Side-chain swaps in a minibinder against a Roadblock/LAMTOR2 domain-containing protein

The target was a Roadblock/LAMTOR2 domain-containing protein from Oceanospirillaceae.

Target sequence: MDDFSEHSSHPKASQVRSILRGLIASSGGAVDAAATMTTDGLIIGSALKDNMDQDLFAAMNASLLVLAEKASGEVDIGNLKQVMVMGDKGLMLLTHVGHDAVLALATDPKANLGKILLDTNKTVSRLRELLA

Starting binder sequence: MSETEIMAVEIVEEYGKNKNVYIIMLQFESKETGDDIFLIAVFSSKTNRLLHLFLVYKEDGEVKVRELPVN

Predicted structure:
């Protein structure tokens, strides 16, 4: 039985949640939280472990993305695709899903980074097809 | 994973061994070539000062790592 909950009324919320629960399951407990949201922080679907507030998680990650986009606009390098923040308590990963959506992940500090990045890419591909 | 992403991951993993830093990595797609470009910033967790700034990119088919100056 999954401990994860969701509070979205988006028409595809159930399908998004299913994809995110699959990601969490394949992670072997490494992924603590996953959400797909619009770029302005509206939750499309989510799966959070334990007592995490889904709306707060989404809002914080949407704010981080906005800040990263603004900073990246000052340097003309290319199109921002992903933001990673890694500390001693874990990893936060934000990845664009097309132009209008973002996959946000929070993981355990011991997570295998290569595997997380591969699983993220697969999940983004599935989400992109679903939300297109 | 691209060769550029593999190199970027190696840098993040090496610095991630240090519990007194946090790392921010940004991944871009080059407008001209579509190649991955990574910007990796390593900060002191104690002071929030920027310690290292790395640019990882492909040039003439080779992956390059350039450490940018920090103040």

Binding was never measured, and every structure and effect described here was computed by a predictive model.

The first variant, I37V, was predicted to be neutral. In the binder's second strand, valine rested against target I77 as isoleucine had, suggesting that the extra carbon added little. The starting sequence remained the best design so far.

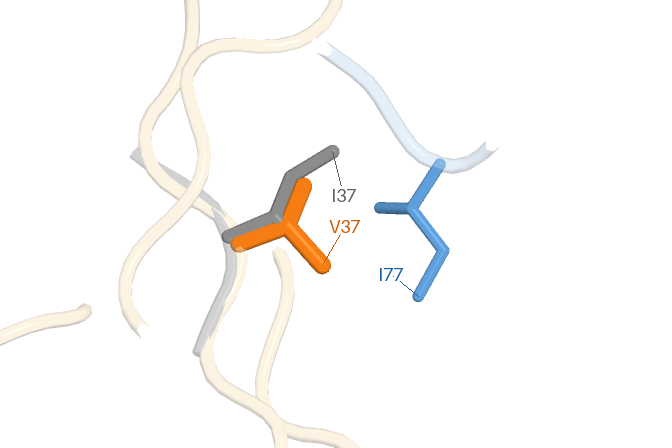
Binder swap I37V beside target I77, with the old side chain in gray, the new one in orange and target residues in blue. These views use one predicted model apiece and draw its polar contacts as dashes; some don't hold up in repeat predictions, and the text doesn't count them.

I23F/M25L gave a large predicted loss. Both positions lie in the binder's first strand, which paired with a target strand through backbone hydrogen bonds. Old and new residues alike bonded to and lay against target M86 (position 23) and M84 (position 25). These preserved contacts did not explain the loss, and neither swap could be singled out.

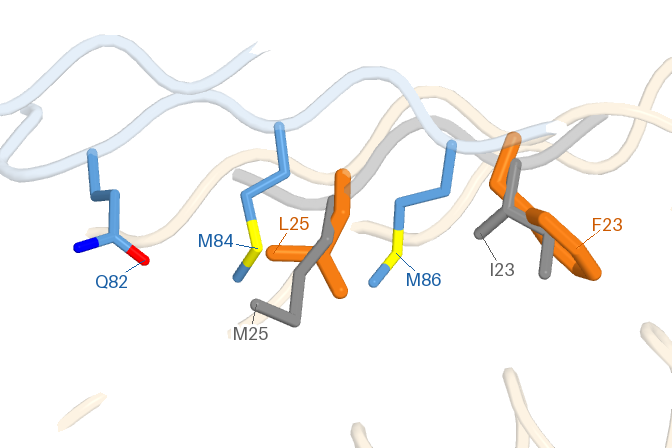
Swaps I23F/M25L with target Q82, M84 and M86.

I23T/I24V, in the same strand, was predicted to be deleterious. Valine retained the contact with target V85, whereas threonine kept the backbone bond to target M86 but no longer packed against it. A small, polar side chain may cover methionine poorly, although the swaps were not separated here.

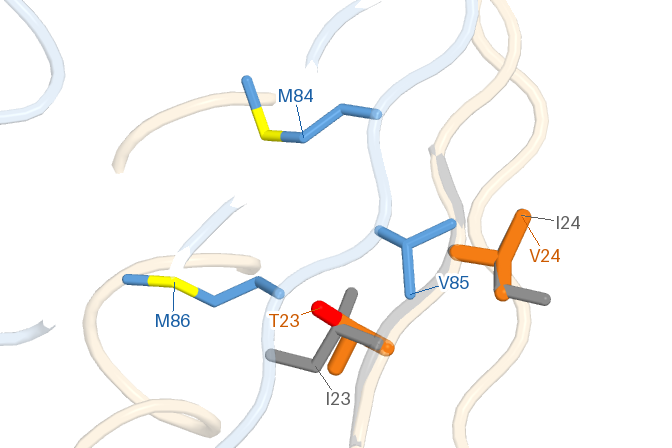
Swaps I23T/I24V with target M84, V85 and M86.

For E5I/L26E, the predicted effect was damaging. Position 5, in the binder's first helix, lost a marginal contact with target L117. In the first strand, glutamate took the place of leucine against target L80 and V83. Burying a carboxylate among hydrocarbon side chains is costly, a plausible cause, though E5I may have contributed.

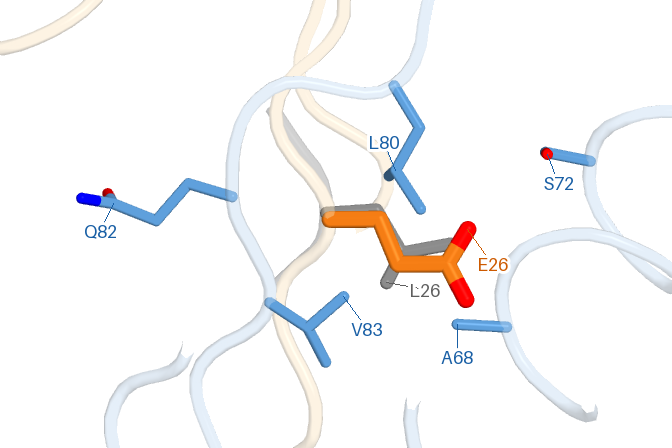
Swap L26E with target A68, S72, L80, Q82 and V83.

Q27E/E29T was predicted to be tolerated. Both first-strand positions kept their backbone bonds, 27 to target K81 and Q82 and 29 to target N79. The new glutamate formed a salt bridge with K81, while threonine gave up the contact that binder E29 had made with that lysine. The changes may have offset each other, and the pair was not kept.

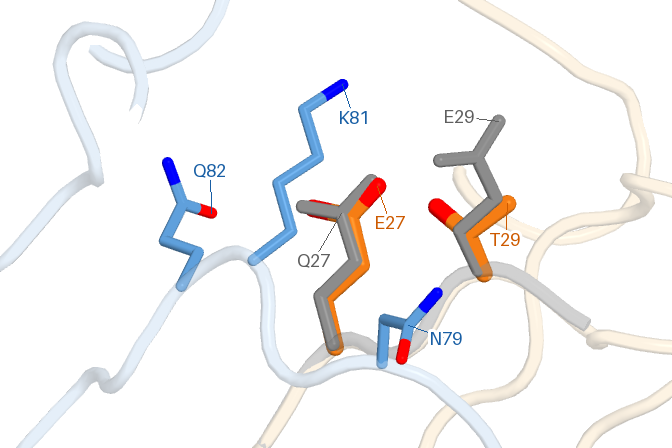
Swaps Q27E/E29T with target N79, K81 and Q82.

Q27N was predicted to be beneficial and became the best design so far. Like glutamine, asparagine made backbone bonds to target K81 and Q82 and lay against Q82. The shorter amide has less flexibility to lose on binding, but the contacts themselves offered no explanation.

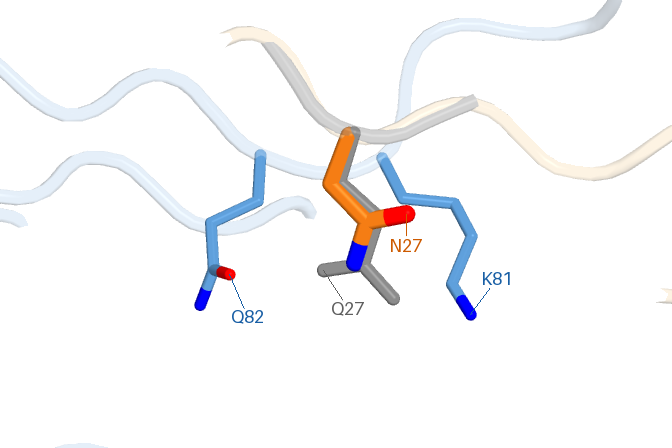
Swap Q27N with target K81 and Q82.

Y22L/F28Q brought a predicted gain, and both swaps were carried forward alongside Q27N. Early in the first strand, tyrosine had only grazed target M86 and G87, whereas leucine settled against target V85, and neighbouring binder I23 picked up target M84. Glutamine retained the phenylalanine's contacts with target S72 and I77 through L80, and added a hydrogen bond to the S72 hydroxyl. Either the hydrophobic contact or the polar bond could have been responsible.

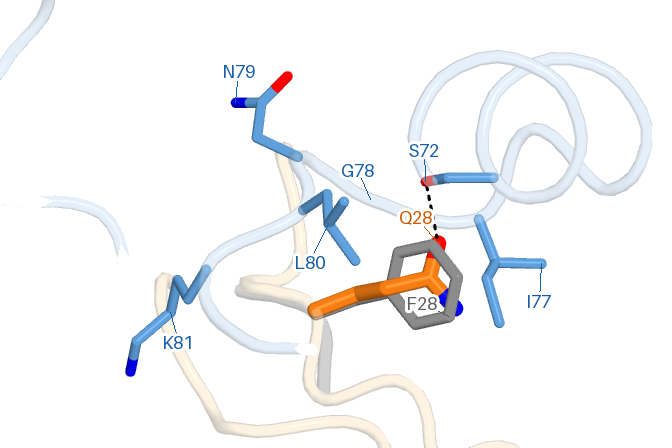
Swap F28Q with target S72, I77, G78, N79, L80 and K81.

L26V was predicted to be deleterious. Leucine had nestled against target L80 and V83, but valine only brushed L80 and Q82, and binder Q28 also lost its contact with L80. Hydrophobic character alone thus seemed insufficient, and the site probably required the longer reach of leucine.

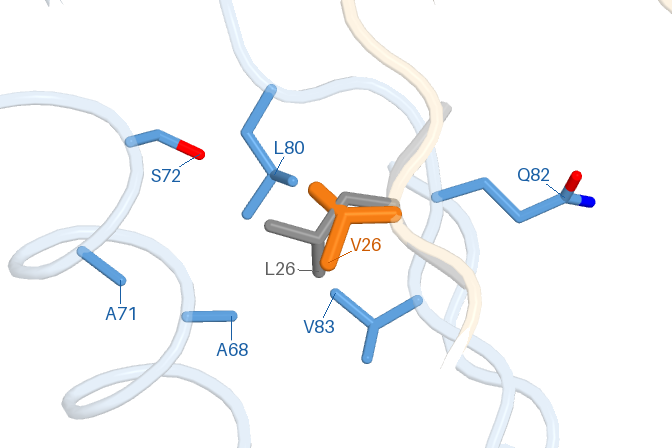
Swap L26V with target A68, A71, S72, L80, Q82 and V83.

A predicted loss followed from K19N/N27D. Binder loop position 19 skimmed target D88 before and after, and aspartate reproduced the asparagine's contacts with target K81 and Q82. Elsewhere, binder M1 left target L118, and binder V12 and I23 left target M84. Removing a positive charge near D88 may have mattered. A simple penalty for acid at 27 was less convincing, since glutamate had been tolerated there together with E29T.

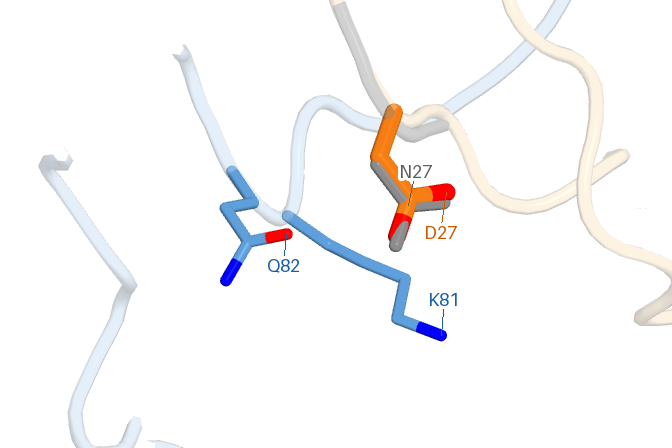
Swap N27D with target K81 and Q82.

E29Y was predicted to be damaging. Tyrosine preserved the backbone bond to target N79 and the contact with target K81, but binder K31 came away from target G78, and binder I23 from target M84. Because uncharged threonine had been tolerated here alongside Q27E, ring bulk may have been the difficulty, although that variant had also supplied a replacement acid near K81.

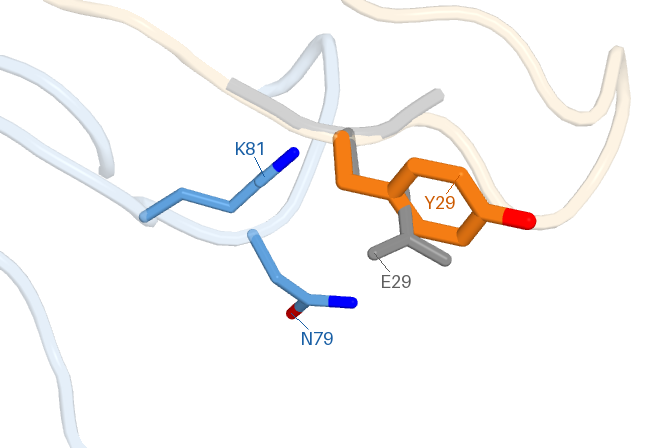
Swap E29Y with target N79 and K81.

L26K was predicted to be strongly deleterious. Lysine abandoned the leucine's contacts with target L80 and V83, and the binder shifted. Position 26 now made backbone bonds to target K81 and Q82, binder I24 to M84, and binder L22 to M86, each taking over the partners of the next residue along. The strand had apparently slipped in register, perhaps to keep the charge out of a hydrophobic site.

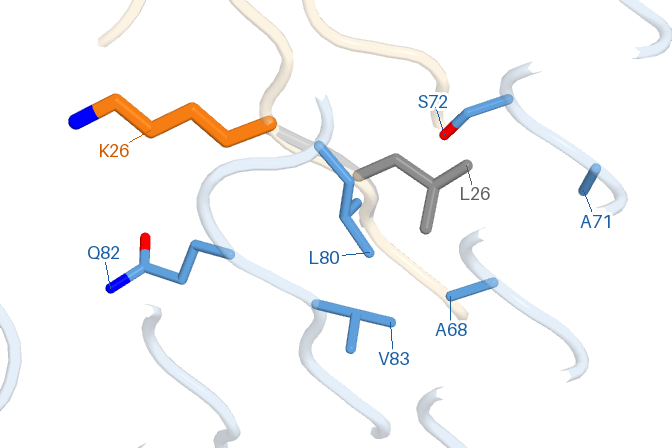
Swap L26K with target A68, A71, S72, L80, Q82 and V83.

The predicted effect of L55F, in the binder's third strand, was neutral. The larger ring turned a glancing contact with target I77 into a fuller one, while binder I23 lost target M84. More coverage of I77 brought no evident net benefit, and leucine was retained.

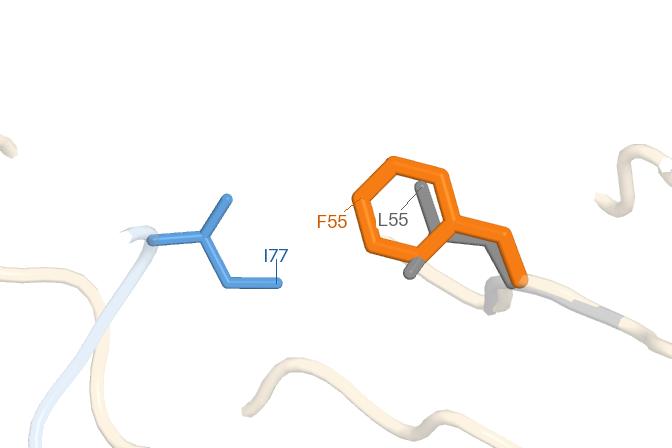
Swap L55F with target I77.

V9A/L39V resulted in a predicted loss. In the first helix, alanine still met target L113, as valine had. In the second strand, position 39 traded a faint contact with target V75 for one with I77. Binder E13 reached L113 and binder N27 gained a hydrogen bond to target Q82, to no avail. Both swaps removed hydrophobic bulk, possibly loosening the interface or the binder's own core.

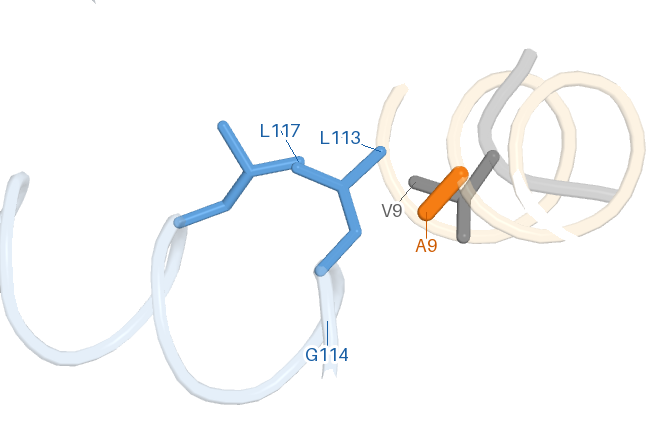
Swap V9A with target L113, G114 and L117.

I24V/M25W was predicted to be tolerated but was not adopted. Valine stayed against target V85. Tryptophan kept the methionine's backbone bond and packing with target M84, extended to V83 and L117, and formed a hydrogen bond to Q82. Binder Q28 gained a bond to the target G78 backbone, while binder V12 and I23 lost M84. This tolerance pointed to I23T as the likelier cause of the earlier I23T/I24V loss.

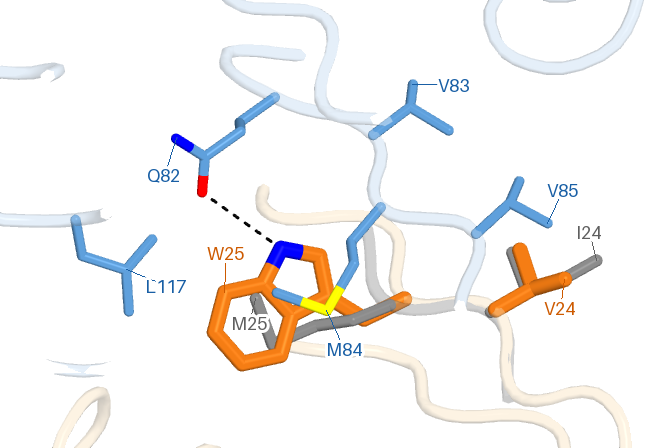
Swaps I24V/M25W with target Q82, V83, M84, V85 and L117.

L55V was predicted to be neutral. The leucine's light touch on target I77 disappeared, leaving no consistent contact. With larger and smaller side chains both making little difference, this position appeared peripheral.

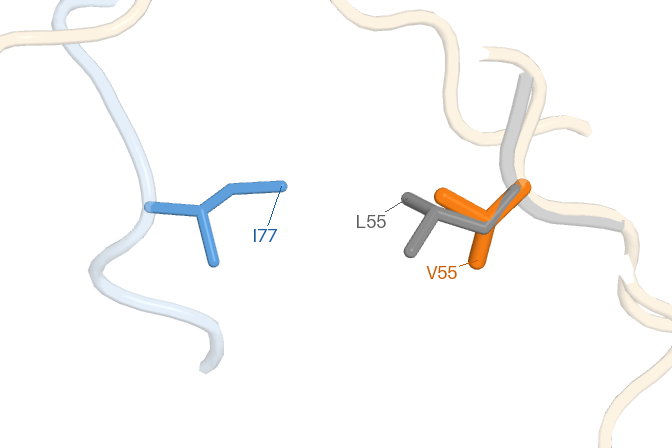
Swap L55V with target I77.

K31E gave neither a predicted gain nor a loss. In the best design so far, this binder loop lysine formed a salt bridge with target D76 and leaned on G78 and N79. Glutamate replaced these contacts with a hydrogen bond to N79. The salt bridge therefore seemed dispensable, as solvent-exposed ion pairs often are, though lysine was left in place.

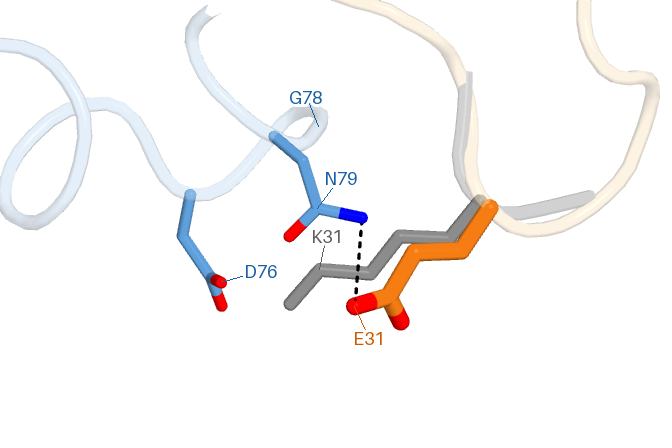
Swap K31E with target D76, G78 and N79.

Q28N was predicted to be advantageous and became the best design so far. Asparagine kept the hydrogen bond to target S72 and the contacts with I77, N79 and L80, but no longer pressed against S72 or G78. Binder L39 moved onto target I77, while binder M1 lost target L118 and binder V12 and I23 lost M84. The shorter amide may have made the same bond with less crowding.

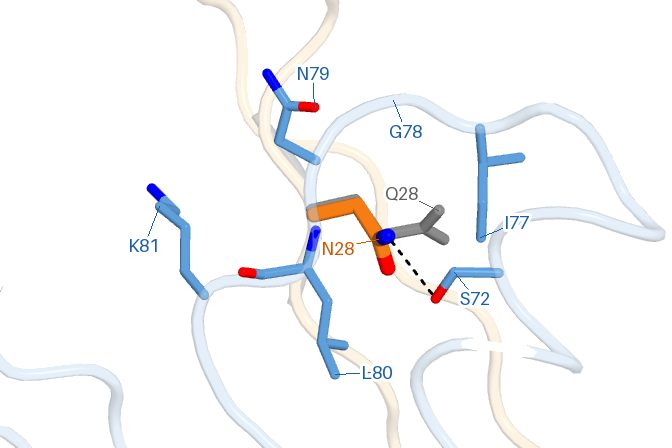
Swap Q28N with target S72, I77, G78, N79, L80 and K81.

L39R was predicted to be deleterious. Arginine contacted target I77 as leucine had, and contacts appeared elsewhere, including binder M1 with target L118 and binder N28 with target G78. These did not account for the loss. A charged group probably suited the hydrophobic surroundings poorly, consistent with a preference for leucine that the V9A/L39V variant had also suggested.

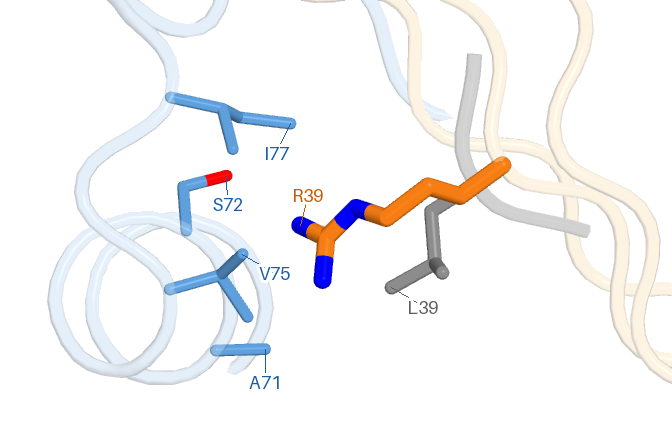
Swap L39R with target A71, S72, V75 and I77.

M25W alone was predicted to be neutral. Tryptophan again preserved the methionine's interactions with target M84, added V83 and L117, and bonded to Q82. Binder L26 gained target S72, and binder N28 lost target N79. The site evidently had room for a large ring without rewarding it, so methionine stayed.

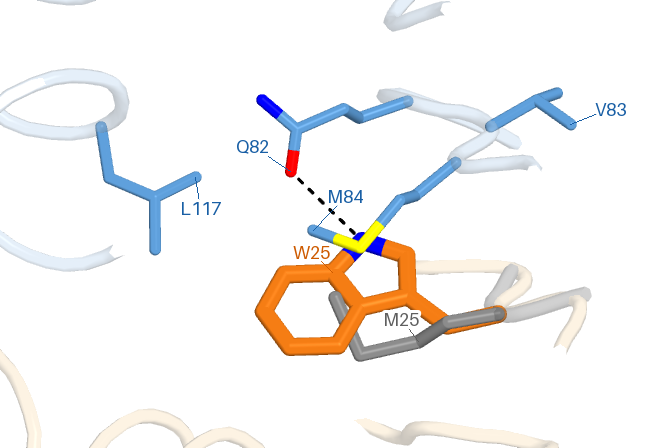
Swap M25W with target Q82, V83, M84 and L117.

The best design overall carried Y22L/Q27N/F28N relative to the start. It showed a large predicted gain, and its interface was modelled with confidence.

Final binder sequence: MSETEIMAVEIVEEYGKNKNVLIIMLNNESKETGDDIFLIAVFSSKTNRLLHLFLVYKEDGEVKVRELPVN

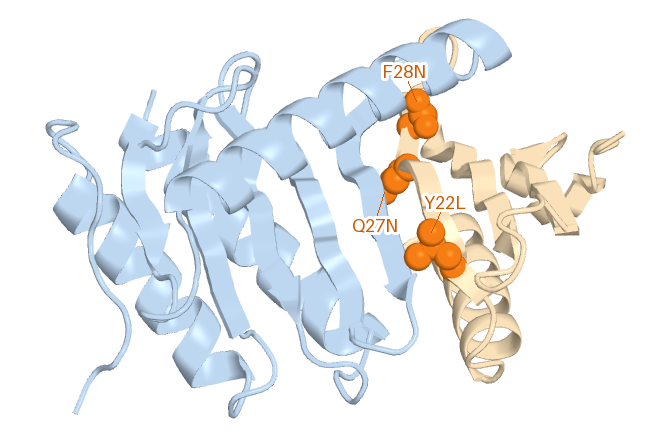
The final complex, with the target in pale blue, the binder in pale orange and side chains that differ from the start as orange spheres.

For this target, the predictions favored a binder strand paired with the target's N79 to M86 segment through the backbones of positions 23, 25, 27 and 29. Its hydrophobic stretch placed L22 and I24 against target V85, I23 against M86, and methionine or tryptophan at 25 against M84. Leucine at 26, fitted against target A68, L80 and V83, was the clearest preference, since every variant that shortened or charged it fared worse. Short amides were favored next along the strand, with N27 beside target Q82 and N28 bonded to target S72. Around the strand, binder V9 and V12 covered target L113, I37 and L39 covered I77, and E29 and D36 met K81, the latter through a salt bridge.

The predictions argued against lysine or valine at 26, arginine at 39 and tyrosine at 29. Less certainly, because they came in pairs, they also disfavored I23F/M25L, I23T/I24V, E5I/L26E, K19N/N27D and V9A/L39V. Positions 31, 37 and 55 accepted the swaps tried, and enlarging the contact surface at 25 or 55 brought no predicted benefit.